User: How does a small helical binder cover a surface where greasy methionines and tryptophans lie among charged side chains? The target is a DUF1059 domain-containing protein, and the binder is a 68-residue minibinder.

Target sequence: MKTFTCKEIMNGEGGCDEAFEAETAMDIAKQSATHFMNSTDEAHKPMREMMASSPSEEEQKKWWDWFNSEWDKKEEV

Starting binder: QRQQRENTPAARRRRLREAESVLADVLPAATARAARILRRGGPSAREELLEILRILEYLYNLLYFYIN

Computed backbone of the complex, before any changes:
Amino acid sequence: MKTFTCKEIMNGEGGCDEAFEAETAMDIAKQSATHFMNSTDEAHKPMREMMASSPSEEEQKKWWDWFNSEWDKKEEV
Amino acid sequence: QRQQRENTPAARRRRLREAESVLADVLPAATARAARILRRGGPSAREELLEILRILEYLYNLLYFYIN
């Protein structure tokens, strides 16, 4: 079980203190995707814009690799 | 330099089930957001709806990569 906050997922680009708990990195990504789909405010705008910008497969893979690296470093609860 | 994901049939089926679970949560949220945009209307409604579609495309590509 590991916990991430929206701010941690946004890596300093904004976000909020909403916390997600999961046993897998993909489950954190699931909870965060749903959260961003429901969040239309300024704090979440950078992530919505990034997702809507049609990033290349290489850019998406880089983000996913970064997030998995952060997942591996995160302490279990 | 080999890849890290397991390529067994069982591992691929697990990744597919996880991807399906992601869509099962995200699509209702997207639908609810689209419904609010349509109800509200206004000059930005079209661009707001297109944003939802672009976000879903991003998500589909990420999940496709994750499965394969």

Expert: It has to bury nonpolar surface while leaving charges with water or a partner. At the start, binder helix 1 runs past target K30, A33 and M37, while helix 2 reaches from target M37 and M51 to M26 and W64. All structures and outcomes here are computed predictions, and none comes from an experiment. Each variant is compared with the baseline, the best design so far.

User: What does E18L, in helix 1, do?

Expert: It ranks lower than the starting design. Binder E18 only grazes target T24, and with leucine the complex cannot be placed reliably. So faint a contact does not explain the loss.

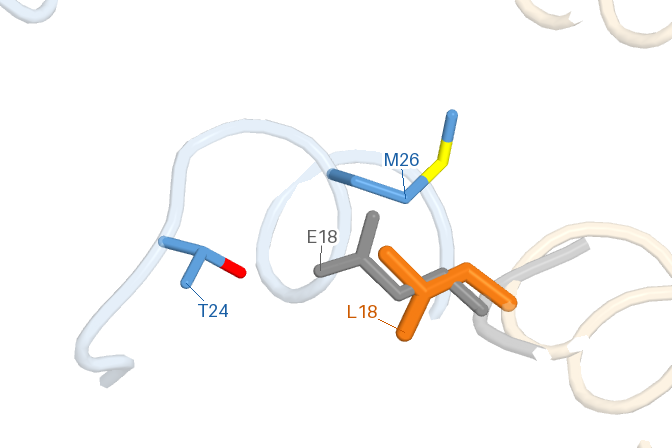
The E18L swap near target T24 and M26, with the old side chain gray, the new one orange and target residues blue. These views use one predicted model apiece and draw its polar contacts as dashes; only those that persist from model to model count as bonds in the text.

User: And E18R together with R33F, both in helix 1?

Expert: Predicted affinity falls sharply. Binder R33 hydrogen-bonds to the backbone of target M37 and rests against M37 and T40, though close to the like charge of target R48. Phenylalanine removes that repulsion but cannot make the hydrogen bond. The variant has no dependable structure, and the effect of R33F cannot be separated from the charge reversal at binder position 18.

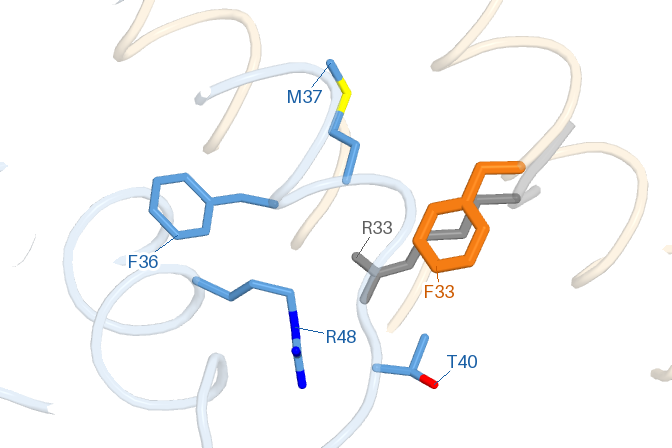
The R33F swap with target F36, M37, T40 and R48.

User: What about D25W, on the same helix?

Expert: That is a predicted loss. Binder D25 forms a salt bridge with target K30, whereas tryptophan touches the lysine without pairing with its charge. The missing bridge need not be the cause, since a bulky ring may simply suit this polar spot poorly.

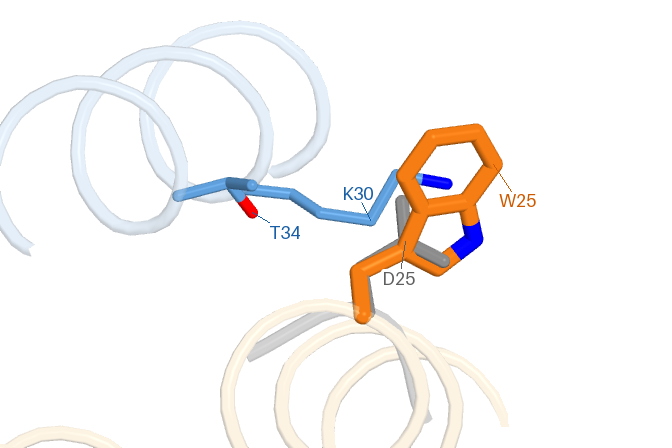
The D25W swap beside target K30 and T34.

User: How does L63V, in helix 2, fare?

Expert: It ranks worse. Both leucine and valine contact target M26, so the partner is unchanged. Valine is shorter and less favorable in a helix, and either property might contribute.

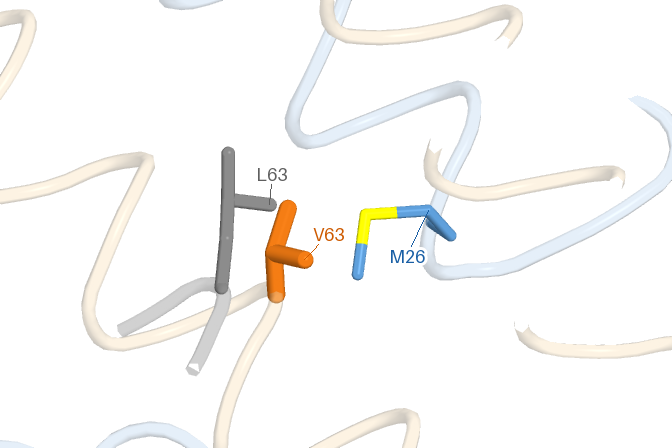
The L63V swap next to target M26.

User: Suppose A30L in helix 1 is combined with I55A in helix 2?

Expert: Predicted affinity is far lower. In the baseline, both binder residues meet target M37, and I55 also reaches target M51. No reliable arrangement emerges for the variant. Leucine may crowd M37 while alanine leaves a hollow nearby, but neither swap is tested alone.

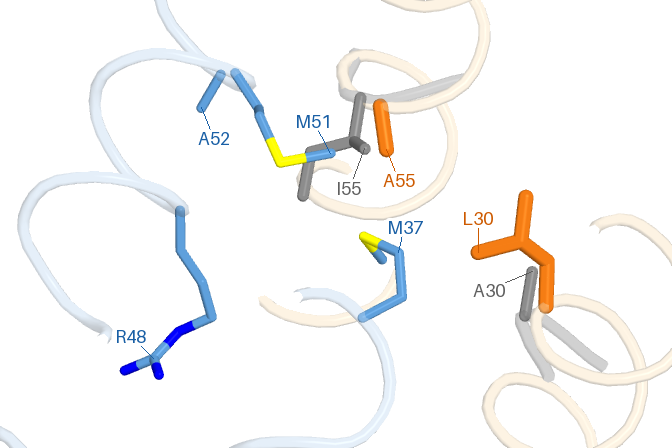
The I55A and A30L swaps with target M37, R48, M51 and A52.

User: What happens with Y66R, near the end of helix 2?

Expert: The predicted loss is large. Binder Y66 lies against target M26 and W64, and with arginine the binding geometry becomes uncertain. A methionine and a tryptophan probably accommodate an aromatic ring much better than a flexible, charged side chain.

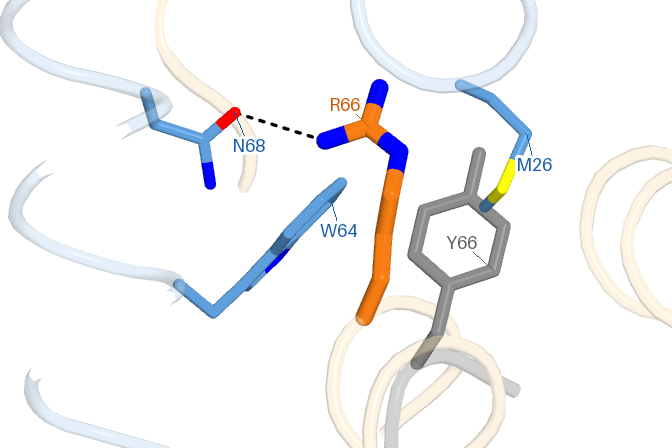
The Y66R swap with target M26, W64 and N68.

User: And R54E, earlier in that helix?

Expert: Predicted affinity falls. Binder R54 leans on target A52, which glutamate hardly reaches. Alanine has no charge to pair with, so the useful feature may be the length of arginine, although an effect of the reversed charge remains possible.

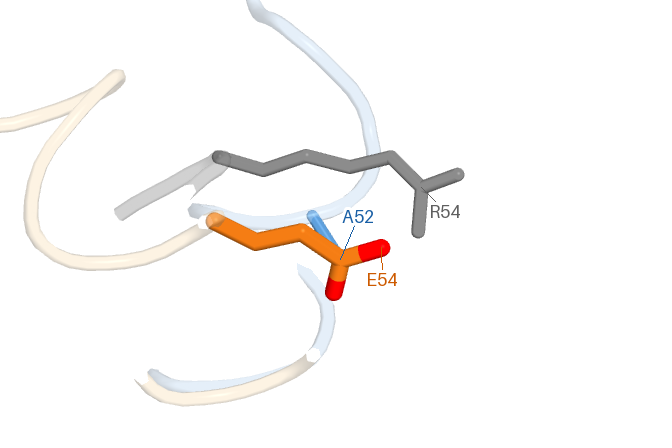
The R54E swap beside target A52.

User: What comes of R36T in helix 1 with Y58A in helix 2?

Expert: The pair ranks lower. Binder R36 merely brushes target N38, but Y58 nestles among target M50, M51, P55 and Q60 and has a backbone hydrogen bond with Q60. Removing the ring is the likelier cause, though the swaps are not separated and the variant gives no trustworthy complex to inspect.

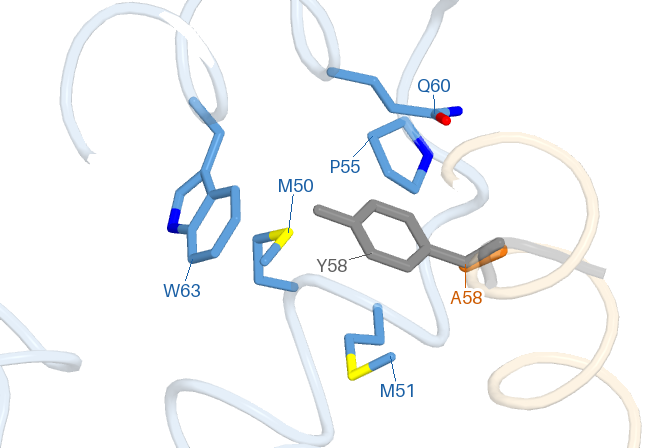
The Y58A swap among target M50, M51, P55, Q60 and W63.

User: How about L62T, in helix 2?

Expert: Its predicted affinity is lower. Binder L62 sits against target W64. Threonine gives that up for a hydrogen bond to target Q60, and binder I52 loses touch with target M37. The polar bond apparently does not repay the lost nonpolar cover.

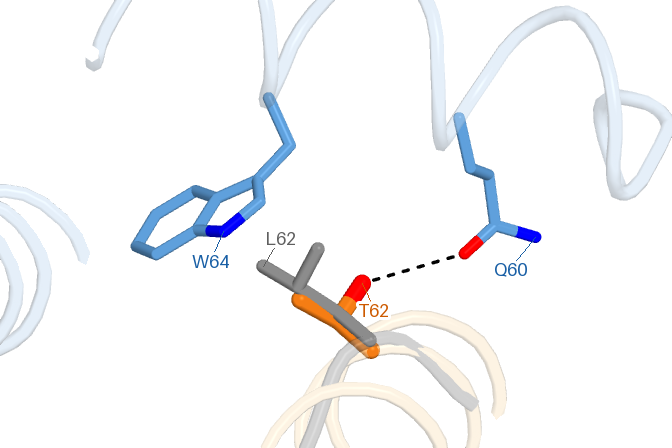
The L62T swap with target Q60 and W64.

User: What does F65L do, a turn farther along?

Expert: Predicted affinity rises sharply, and this variant becomes the baseline. Binder F65 contacts target K61, while leucine meets E57 and Q60 as well, perhaps because it fits more easily along the carbon stems of these polar residues.

The surroundings shift too. Binder L62 gains contact with target Q60 and a backbone hydrogen bond with W64, and target M26 now meets binder E18 in place of V22 and L63. Part of the benefit may therefore come from the whole binder settling differently.

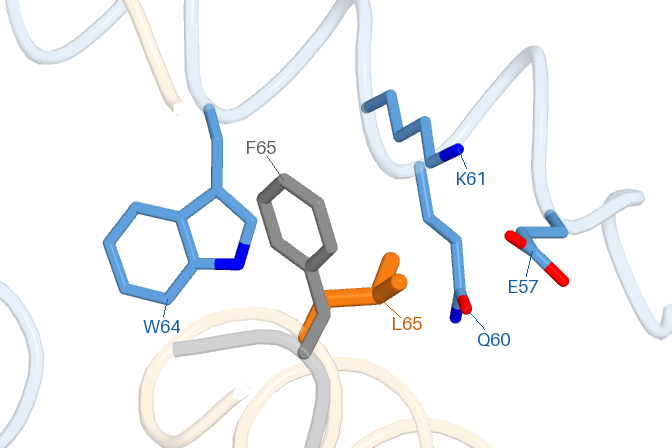
The F65L swap with target E57, Q60, K61 and W64.

User: On that baseline, what about V22F in helix 1?

Expert: It ranks higher and is carried forward with F65L. Binder V22 touches only target K30, whereas phenylalanine spans target M26, A29, K30 and A33. The small alanines plausibly leave room for a flat ring. Binder L59 also picks up target A33 and L63 regains target M26, while binder E18 leaves M26 and binder Q1 leaves target D65.

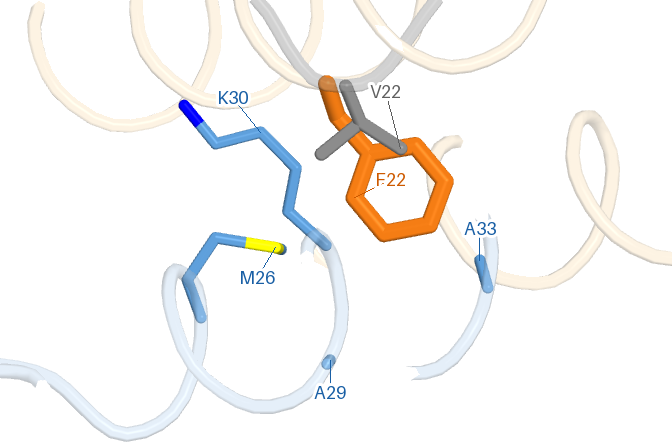
The V22F swap with target M26, A29, K30 and A33.

User: And E51D plus L59R, both in helix 2?

Expert: This variant ranks far worse. In the baseline, binder E51 forms a salt bridge with target R48, and L59 rests on target A33. Shortening the acid could break the bridge, and arginine could push a charge into a nonpolar spot. Both are inferences, as the variant has no well-defined placement.

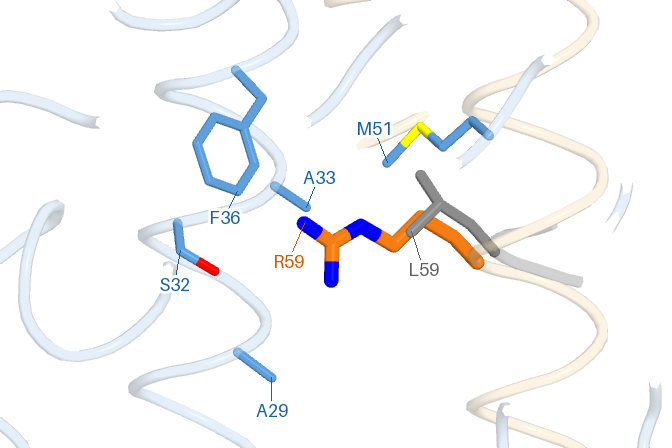
The L59R swap among target A29, S32, A33, F36 and M51.

User: What about D25E in helix 1 with I55M in helix 2?

Expert: Together they give a predicted gain, and both join the baseline. Binder E25 keeps the salt bridge to target K30 and extends to T34. Binder M55 retains target M37 and M51 and adds R48, while binder L59 gains target M51. Each new side chain reaches farther with similar chemistry, and unbranched methionine may adapt well to its flexible neighbors, but the credit belongs to the pair.

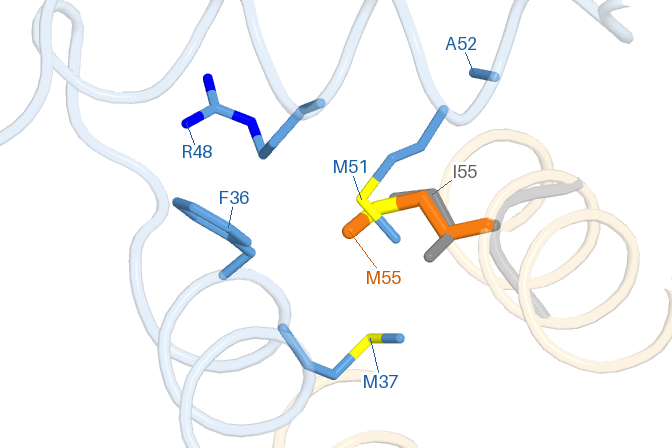
The I55M swap with target F36, M37, R48, M51 and A52.

User: What if that new glutamate changes again, with E25T?

Expert: Predicted affinity is about the same, so the baseline keeps E25. Threonine still touches target K30 but loses the salt bridge and the contact with target T34. The bridge thus looks dispensable here, which suggests that the earlier tryptophan suffers more from its bulk than from its lack of charge.

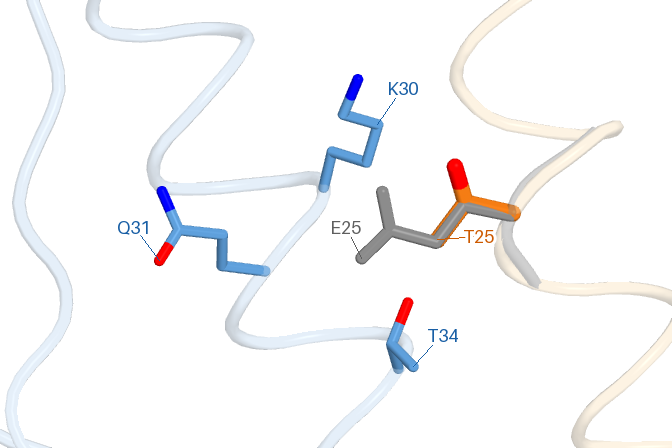
The E25T swap near target K30, Q31 and T34.

User: How does Y58F, in helix 2, compare?

Expert: It ranks about level, and Y58 stays. Phenylalanine keeps the contacts with target M50, M51, P55 and Q60. The backbone hydrogen bond with Q60 disappears at this position, while binder L62 trades its packing against Q60 for such a bond. The ring seems to matter more than its hydroxyl.

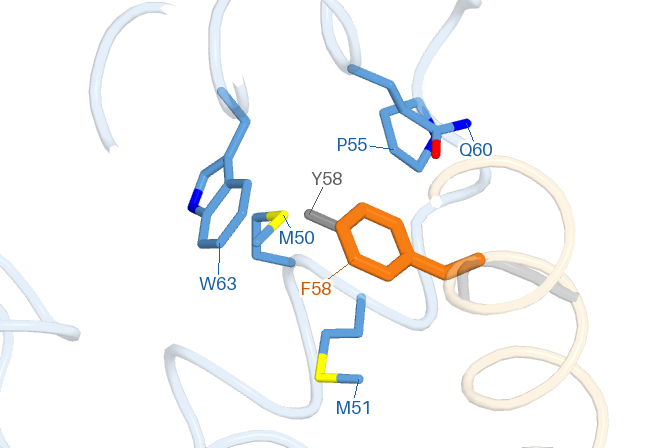
The Y58F swap among target M50, M51, P55, Q60 and W63.

User: And E51D by itself?

Expert: The result is a predicted loss. Aspartate loses the salt bridge and packing that binder E51 has with target R48, and only skims target A52. Binder M55 also loses R48, while binder R33 exchanges target T40 for a hydrogen bond to the backbone of S39. The same charge on a shorter chain apparently cannot reach. This loss is milder than that of E51D with L59R, hinting that the arginine adds its own cost, though the baselines differ.

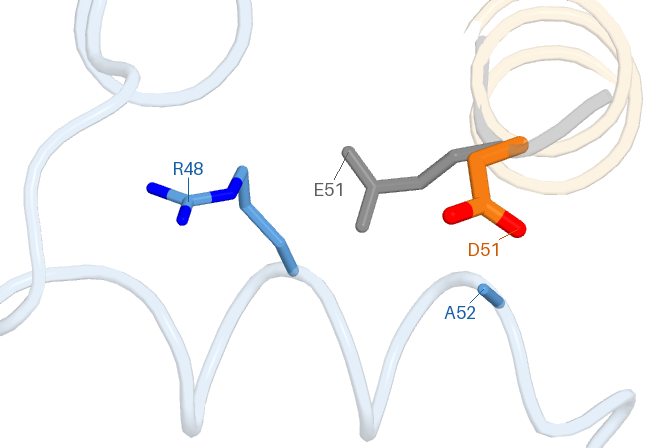
The E51D swap with target R48 and A52.

User: What does L56W do, in the same helix?

Expert: The ranking hardly moves, and L56 is retained. Leucine contacts target M37, which tryptophan only brushes despite its size. Binder V26 gains M37, and binder E25 loses target T34. These small shifts may offset one another.

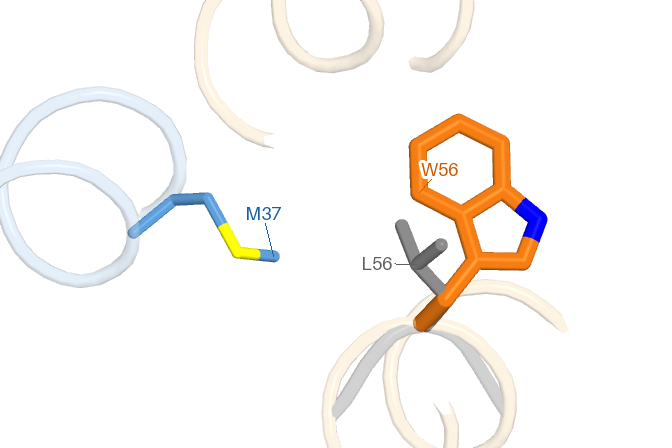
The L56W swap beside target M37.

User: How about E51R?

Expert: It ranks lower than the baseline. Arginine lies against target A52, and the salt bridge to target R48 is gone. Binder R33 again moves from target T40 to the backbone of S39. Taken with E51D, this suggests that the position needs both negative charge and sufficient reach.

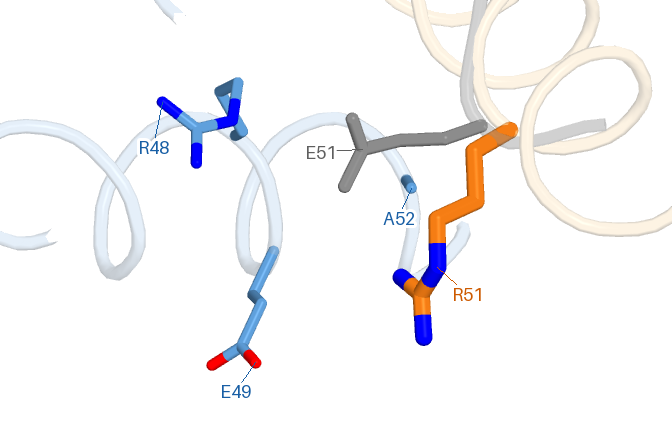
The E51R swap with target R48, E49 and A52.

User: And L62F, farther along helix 2?

Expert: Predicted affinity is essentially unchanged, so L62 remains. Leucine contacts target Q60, W63 and W64, while phenylalanine meets target M26, A29 and W64, and the backbone hydrogen bond moves from W64 to Q60. Binder V26 gains target T34 and M55 gains target F36, but binder L63 loses target M26 and L65 loses target Q60. Unlike threonine, both large nonpolar residues cover W64, which may be why they fare alike.

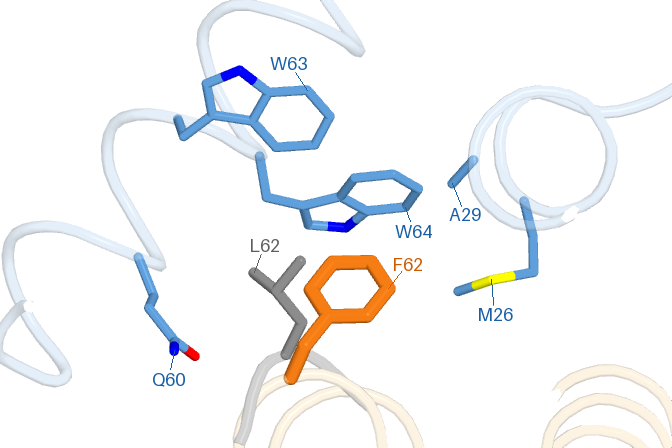
The L62F swap with target M26, A29, Q60, W63 and W64.

User: Which design is best overall, and what does this target want from a binder?

Expert: The best carries V22F, D25E, I55M and F65L. It ranks far higher than the start, and its interface is predicted with confidence.

Final binder: QRQQRENTPAARRRRLREAESFLAEVLPAATARAARILRRGGPSAREELLEILRMLEYLYNLLYLYIN

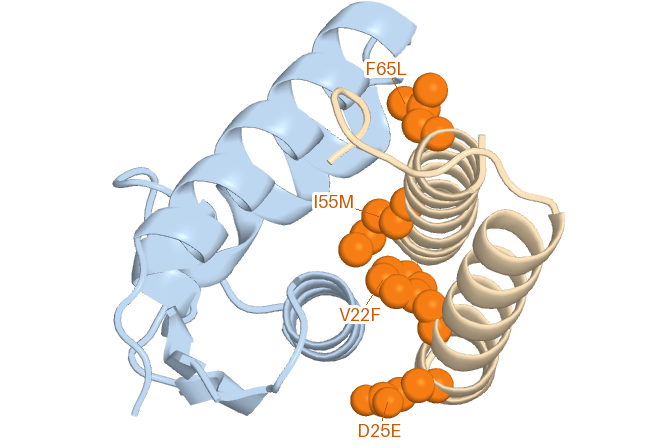
The whole final complex, with the target pale blue, the binder pale orange and the side chains that differ from the start as orange spheres.

The predictions favor a broad nonpolar face built from both helices. On helix 1, that means an aromatic at binder position 22, spanning the patch from target M26 to A33. On helix 2, they favor a ring at 58 against target M50, M51 and P55, leucine or phenylalanine at 62 over target W64, and L63 and Y66 beside target M26. Leucine at 65, along target E57, Q60 and K61, gives the largest predicted gain from a single swap. Binder M55 and L59 appear to suit the region around target M51, although their evidence comes only from paired swaps.

Among polar positions, the predictions favor glutamate at binder 51 to reach target R48, arginine over glutamate at 54, and keeping E18. Binder position 25 accepts glutamate or threonine, and nonpolar position 56 accepts leucine or tryptophan. They disfavor tryptophan at 25, a shortened or reversed charge at 51, a small polar residue at 62, valine at 63 and arginine at 66.